# Designing a minibinder for a Rhodanobacter DUF1905 protein

The target is a DUF1905 domain-containing protein from an unclassified Rhodanobacter.

Target sequence: MPLAKAKPITFEAEILGRGPNGAWAYIRLPFNALEVFGRKGQIPVRGAINGFDYRNTLMPRGDGSHILGLNKDLQRGAKAVPGDTVTVTLEFDEAPRDVVVPNDLQSILNKSDAQAKAFAALSYSHRKEFVDWIESAKRPETRAARIDKTVIMLAQRKTPKG

Starting binder sequence: SVTPEERREVERYFEEAPARLRDEELRVKAEWVRDILRQARSGGISYSQADQQVGAYAAELEETVELGGASPDIERLLRFAELAAQALAEQ

Predicted starting complex, target first:
């Protein structure tokens, strides 16, 4: 039985770090993540910081403790910078970490249960091939065409590489 | 911006550093950055999430250097972690 059903943890923490313009920052956890989540190493989590939703990974420090990183986007969303105290909600993220499907591709896949199921049934590497191909398009017209072709290729059981 | 040569140098550094570093906490950080970079290249995590993770280690190392805990190993690890985070952010 996985330990993934723990209730969200809420705590206050000071944002640490002093990188150039506060571009990179982190929070130390006030609890032992192994005891709470039953995992050493990297622990996938999700939650909110000052009400701003996030998905991230708890990173081990090597001394038995973990940190949660904050980049510029997360700091901006939380309206907080190093030196500020923030409210953090955090829980184990049960969803497997996988290829991030961009919103426009997801919208097209959702138009048909068959399409959504076909994409979900692909291996990790095949899903990555489609997403990387779509994301590498520099022009919106090319991106849209690649999304449309993705639907066709799924029906043909093909990938961008063949 | 990070050049292709710098990207290769970052990858080489993190592939080699865990075997060379004596300090256990530095070894753990180098191993995790190596694994983060591998996962980002394979699509196991997004570049934005990889940037958050590598950036956190860079910020912690930078704070150590500013507080007088510098060493050649820490300074080198910091330099490469910052370069890695910049490279990830540019993806």
């Amino acid at each position: 039985m996985p330990l993934a059903k723990a209730k969200p943890i809420t705590f206050e923490a000071e944002i640490l770090g002093r990188g150039p313009n506060g571009a990179w920052a982190y929070i130390r956890l006030p609890f032992n993540a192994l005891e709470v989540f039953g995992r050493k190493g990297q622990i996938p989590v999700r939650g909110a910081i000052n009400g701003f939703d996030y998905r991230n990974t708890l990173m081990p420090r090597g001394d038995g403790s973990h940190i949660l990183g904050l980049n510029k986007d997360l700091q901006r969303g939380a309206k907080a910078v190093p030196g500020d105290t923030v409210t953090v909600t955090l829980e184990f993220d049960e969803a497997p970490r996988d290829v991030v499907v961009p919103n426009d591709l997801q919208s097209i896949l959702n138009k048909s249960d068959a399409q959504a199921k076909a994409f979900a049934a692909l291996s990790y590497s095949h899903r990555k091939e489609f997403v990387d191909w779509i994301e590498s398009a520099k022009r919106p017209e090319t991106r849209a065409a690649r999304i449309d072709k993705t639907v066709i290729m799924l029906a043909q059981r093909k990938t961008p590489k063949g | 911006s990070v050049t292709p040569e710098e990207r290769r140098e970052v990858e080489r550094y993190f592939e080699e550093a865990p075997a060379r570093l004596r300090d256990e906490e530095l070894r753990v950080k180098a191993e995790w950055v190596r694994d983060i970079l591998r996962q980002a290249r394979s699509g196991g995590i997004s570049y934005s999430q990889a940037d958050q993770q590598v950036g956190a280690y860079a910020a912690e190392l930078e704070e150590t250097v500013e507080l007088g805990g510098a060493s050649p190993d820490i300074e080198r690890l910091l330099r490469f972690a910052e370069l890695a985070a910049q490279a990830l952010a540019e993806q």

Every structure here, and every gain, loss or tie, is a computed prediction rather than a measurement.

## Helices 2 and 3, around the target's Tyr26 and Pro60

What does E63K do in the binder's helix 3?

Result: The modelled interaction gets much weaker. Glu63 hydrogen-bonds to the target's Tyr26, and lysine cannot accept such a bond. That may explain the loss, but the variant has no reliable pose to inspect.

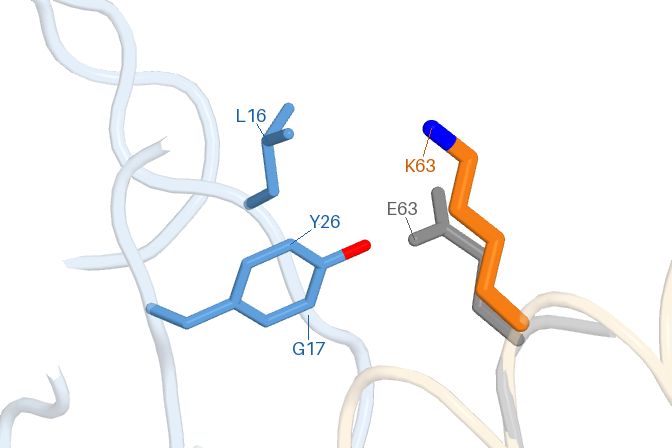
E63K overlaid on the parent's pose near target Leu16, Gly17 and Tyr26, with the old side chain gray, the new one orange and target residues blue. Here and below, any dashes link polar atoms that lie close in one sampled model; the text follows the consensus of the predictions, so the two can differ.

How do Q53L and E60Q fare together in helix 3?

Result: The pair greatly weakens the modelled interaction. In the parent, Gln53 hydrogen-bonds to target Thr57 and touches Met59, while Glu60 lies against target Tyr26 and forms a salt bridge with Arg61. Leucine cannot make that hydrogen bond, nor glutamine the salt bridge, though the variant's placement is uncertain.

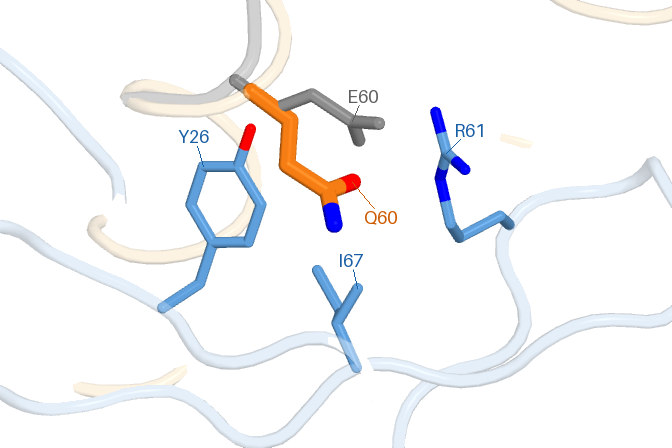
E60Q overlaid on the parent's pose, with target Tyr26, Arg61 and Ile67.

What happens with G44V, in a loop, plus E63D?

Result: The modelled interaction gets weaker. Gly44 has no lasting target contact, and a shorter acid at position 63 may struggle to reach the target's Tyr26. No dependable pose emerges, and either substitution could be responsible.

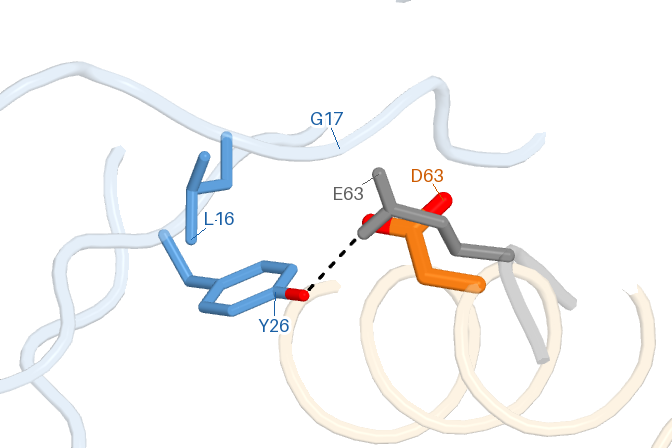
E63D beside target Leu16, Gly17 and Tyr26.

How does E25W affect helix 2?

Result: A much weaker modelled interaction follows. Glu25 rests against the target's Gly62 and Asp63, despite sharing the latter's negative charge. Tryptophan removes that repulsion but may be too bulky for this loop; no trustworthy pose is available to check.

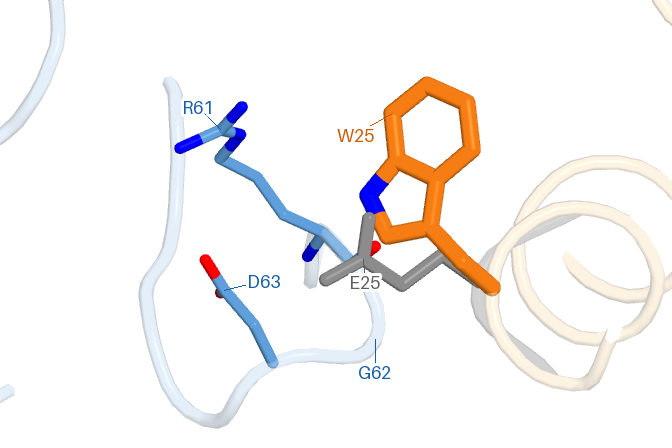
E25W overlaid on the parent's pose, with target Arg61, Gly62 and Asp63.

What about E25Y combined with E62D?

Result: Again the modelled interaction is far weaker, with the binder's position unresolved. The parent's Glu62 only grazes target Arg18, Gly19 and Pro20. Both aromatic replacements of Glu25 fare badly, hinting at limited room, although E62D could contribute here.

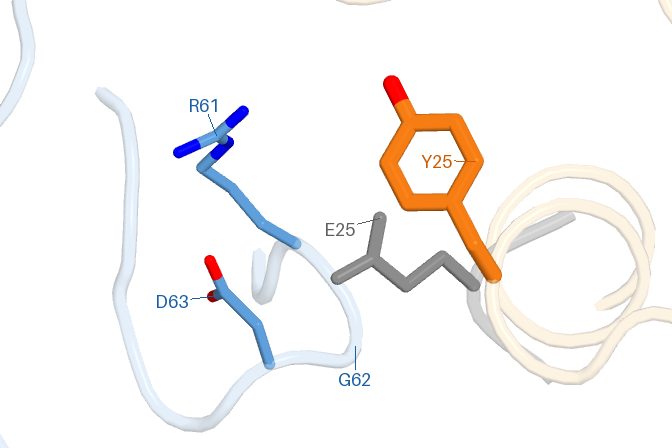
E25Y overlaid on the parent's pose, with target Arg61, Gly62 and Asp63.

What does Q53L do alone?

Result: It weakens the modelled interaction. Leucine might suit the target's greasy Met59, but it gives up the hydrogen bond to Thr57, and the pose becomes uncertain. The drop is smaller than with E60Q included, suggesting that Glu60 also matters.

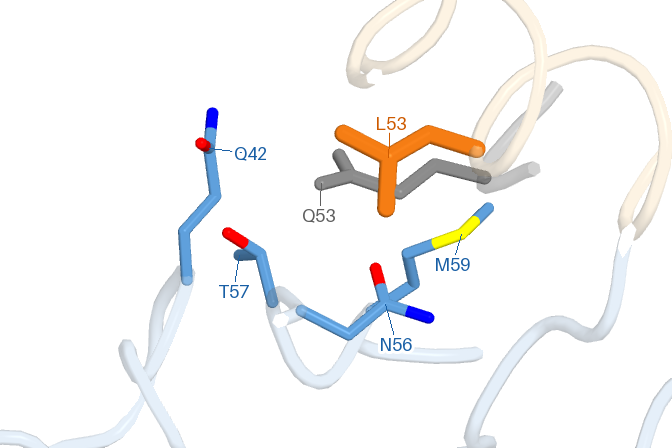
Q53L among target Gln42, Asn56, Thr57 and Met59.

## Helix 3 beside the target's Trp24

How does the binder respond to D51W?

Result: Its modelled interaction becomes much weaker. Asp51 only brushes the target's Trp24. A second indole could in principle stack there, but no convincing pose appears, perhaps because the ring needs too much space.

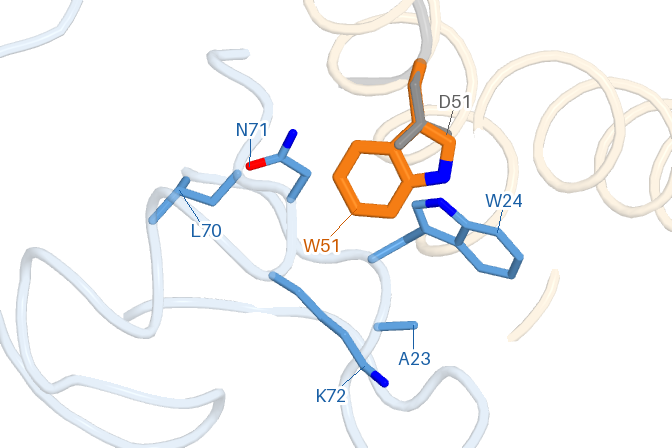
D51W overlaid on the parent's pose, with target Ala23, Trp24, Leu70, Asn71 and Lys72.

What comes of G55A, one turn along?

Result: The modelled interaction weakens sharply. Gly55 makes only glancing contact with the target's Trp24. Alanine usually stabilizes a helix, so its methyl group may be obstructing a close approach, an inference with no reliable pose behind it.

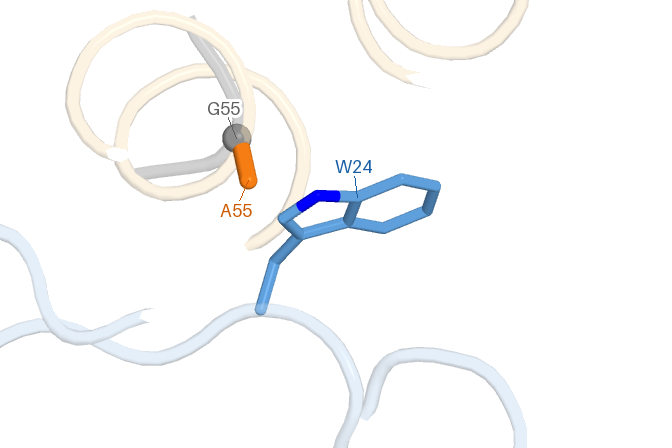
G55A overlaid on the parent's pose beside target Trp24.

How do D51Y and the helix 4 substitution E82D perform?

Result: Together they make the modelled interaction far weaker and leave the pose in doubt. Glu82 has no consistent target contact in the parent. Suspicion falls on a second large ring at position 51, near the target's Trp24, but this trial cannot separate the substitutions.

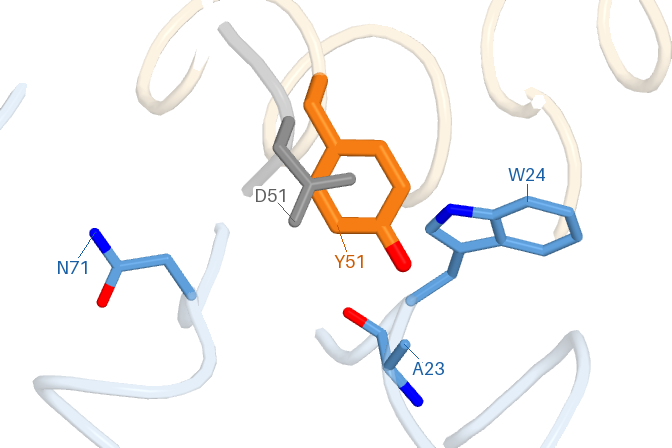
D51Y near target Ala23, Trp24 and Asn71.

## Helix 2 and the target's loops at Gln42 and Gly62

What is the effect of E24R?

Result: The modelled interaction gets much stronger. Glu24 has no regular partner, whereas Arg24 hydrogen-bonds to the backbone of target Gly62. The binder shifts, bringing its Ala56 against target Ile67. Arginine's long reach suits a backbone carbonyl, and a positive charge may also help near the target's Asp63. This variant becomes the parent.

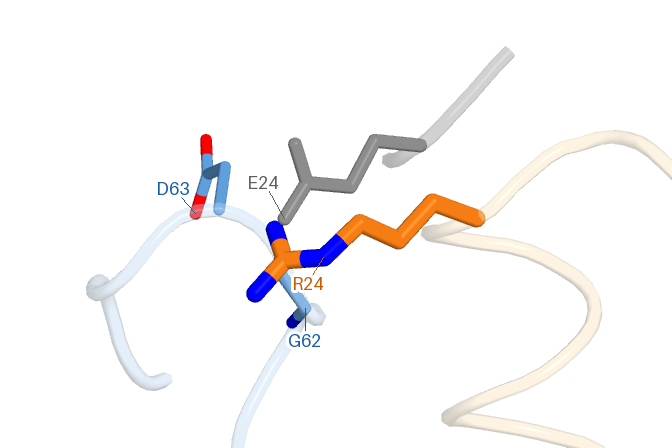
E24R with target Gly62 and Asp63.

What does W32T do further along the helix?

Result: It strengthens the modelled interaction. Trp32 touches target Gly41, Gln42 and Pro60; threonine keeps the latter two. As the pose adjusts, binder Val28 meets target Pro60, Ile36 meets Met59, and Gln52 hydrogen-bonds to Asn56. Binder Gln53, Ala56 and Ala59 lose contacts with target Gln42, Ile67 and Ala25, respectively. The smaller side chain seems to let helix 2 settle closer, and W32T joins E24R in the parent.

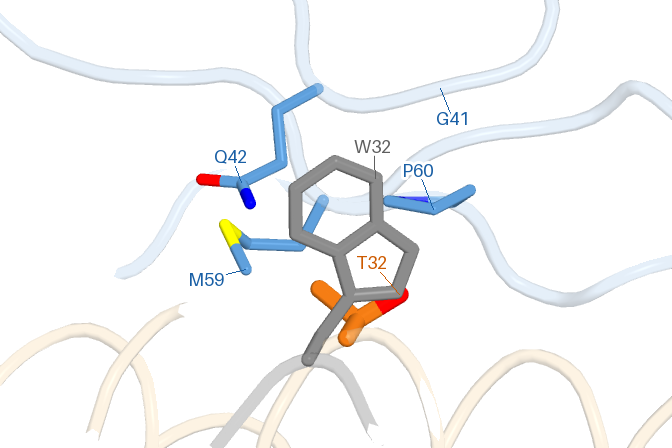
W32T with target Gly41, Gln42, Met59 and Pro60.

## Helices 2 to 4 and the target's Asn71, Arg61 and Trp24

How do the loop substitution I45E and Q52N in helix 3 fare?

Result: The modelled interaction is about the same, so the parent stays. Neither residue at position 45 engages the target steadily. Asn52 retains glutamine's contacts with target Gly69, Leu70 and Asn71 but loses the hydrogen bond to Asn56. In the shifted pose, binder Asp51 bonds to target Asn71 while Glu25 and Lys29 leave target Asp63 and Arg61, so gains and losses may cancel.

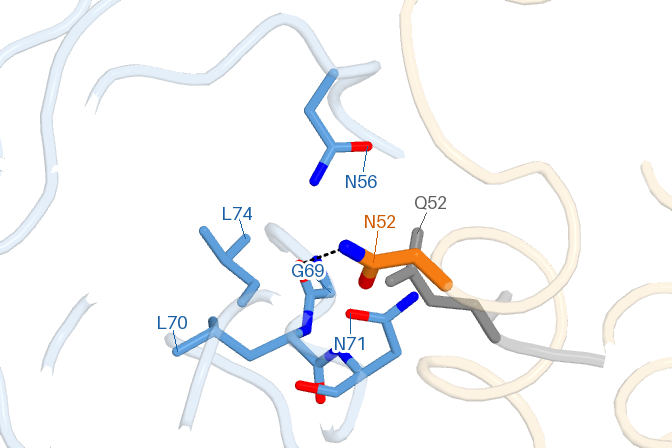
Q52N with target Asn56, Gly69, Leu70, Asn71 and Leu74.

What does K29T do in helix 2?

Result: It leaves the modelled interaction essentially unchanged and is not kept. Lys29 lies against the target's Arg61, positive beside positive. Threonine loses both the contact and the repulsion, plausibly an even trade.

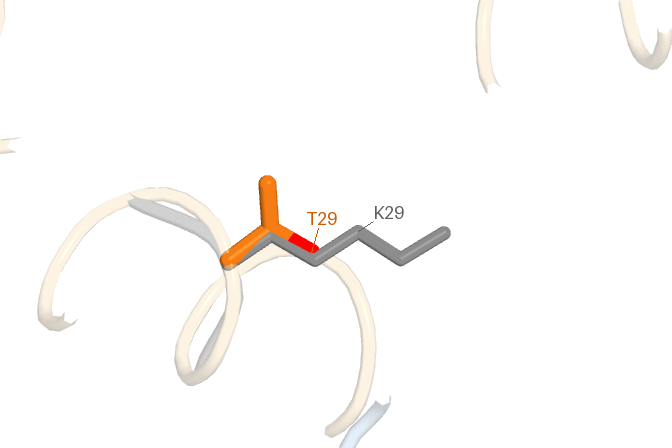
K29T, with the parent overlaid on the new pose and no target residue near enough to draw.

And Q52N by itself?

Result: The modelled interaction holds steady, and the parent remains. Like glutamine, asparagine hydrogen-bonds to target Asn56 and the Asn71 backbone, and it adds bonds to the Gly69 and Leu70 backbones. Either amide seems to fit, but the extra bonds bring no predicted benefit.

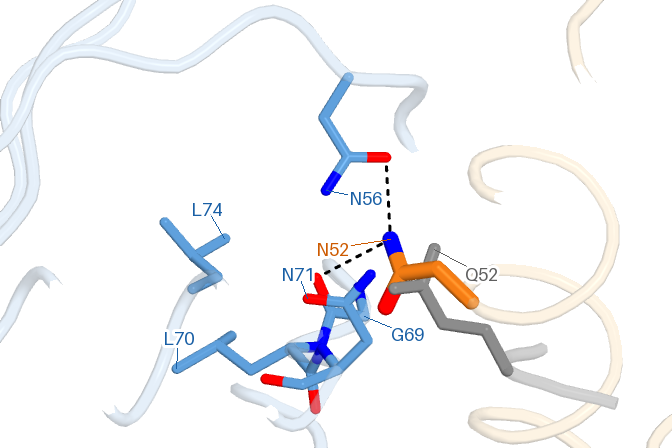
Q52N alone, with target Asn56, Gly69, Leu70, Asn71 and Leu74.

What happens with S42A in helix 2?

Result: There is no real change in the modelled interaction, and the substitution is dropped. Neither side chain has a stable target contact. The pose moves, with binder Gln52 trading target Leu70 for Trp24 and binder Ala85 leaving that tryptophan.

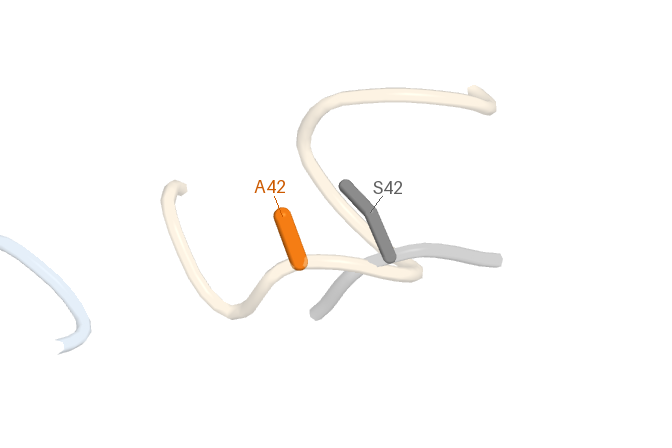
S42A, with no target residue near enough to draw.

What does the reversal T32W do when paired with E82R?

Result: The modelled interaction gets weaker. Trp32 regains target Gly41, and Arg82 loses glutamate's faint contact with target Trp24. The binder shifts, gaining contacts with target Gln42, Ala25 and Tyr26, but its Val28, Lys29 and Ile36 part from target Pro60, Arg61 and Met59. This largely undoes the W32T rearrangement, consistent with bulk holding helix 2 away, though E82R may contribute.

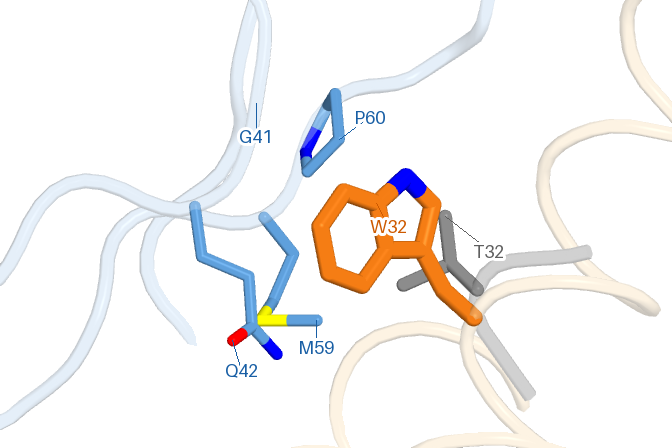
T32W with target Gly41, Gln42, Met59 and Pro60.

How does Q52N fare alongside D51E?

Result: The modelled interaction gets stronger, and both substitutions are kept. Asp51 hydrogen-bonds to the target's Trp24, whereas Glu51 only skims Ala23 and Trp24. Asn52 gives up glutamine's bonds to target Asn56 and Asn71 for bonds to the backbones of Ala23, Ala25 and Leu70, linking two stretches of the target.

The binder moves, setting Ala56 against target Tyr26 and Ala58 against Trp24, while its Ile36 and Ala59 leave target Met59 and Trp24. Since Q52N alone is neutral, D51E appears to matter, perhaps by allowing this new seating. It is never tried alone, so the gain may need both.

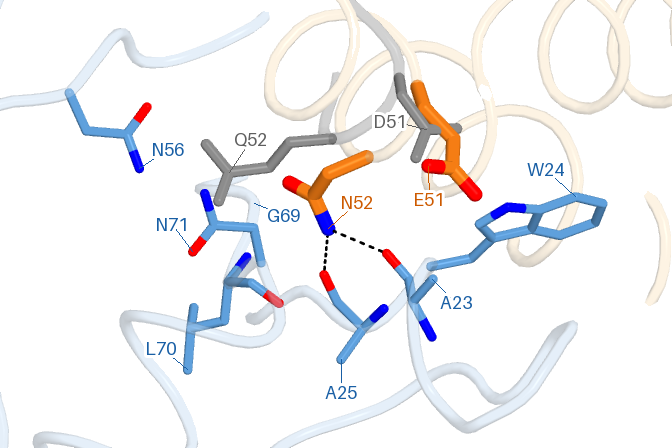
D51E and Q52N with target Ala23, Trp24, Ala25, Asn56, Gly69, Leu70 and Asn71.

## What the target wants from a binder

The best design carries E24R, W32T, D51E and Q52N. Its modelled interaction is much stronger than the starting binder's, and its interface is predicted with confidence.

Final sequence: SVTPEERREVERYFEEAPARLRDRELRVKAETVRDILRQARSGGISYSQAENQVGAYAAELEETVELGGASPDIERLLRFAELAAQALAEQ

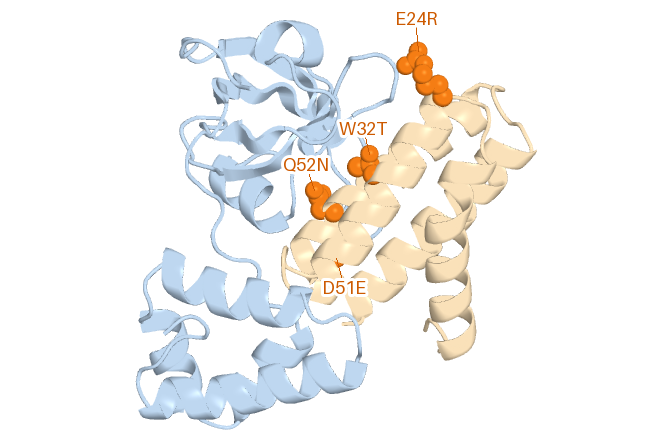
The final complex, with the target pale blue, the binder pale orange and side chains that differ from the start as orange spheres.

On helix 3, the predictions favor Glu51 paired with Asn52, whose amide bonds to the target's backbone. They support keeping polar Gln53 beside target Met59 and acidic Glu60 against target Arg61. Binder Tyr57, never varied, touches target Met59 and Ile67 and bonds to the Pro60 backbone. Small side chains line the target's aromatics: Ala56 at Tyr26, and Ala58 and helix 4's Ala85 at Trp24.

On helix 2, they favor a compact Thr32 by target Gln42, with Val28 against target Pro60 and Gly62. Arginine at position 24 gives the largest predicted gain, although its bond to target Gly62 is not among the final design's steady contacts. The substitutions tried at binder positions 29, 42 and 45 make little predicted difference.

The predictions argue against large aromatics at binder positions 25, 32 and 51, leucine at 53, lysine in place of Glu63, and even a methyl group on Gly55. Most of these warnings come from the starting binder and from variants with uncertain poses, so the predicted penalties are clearer than their causes.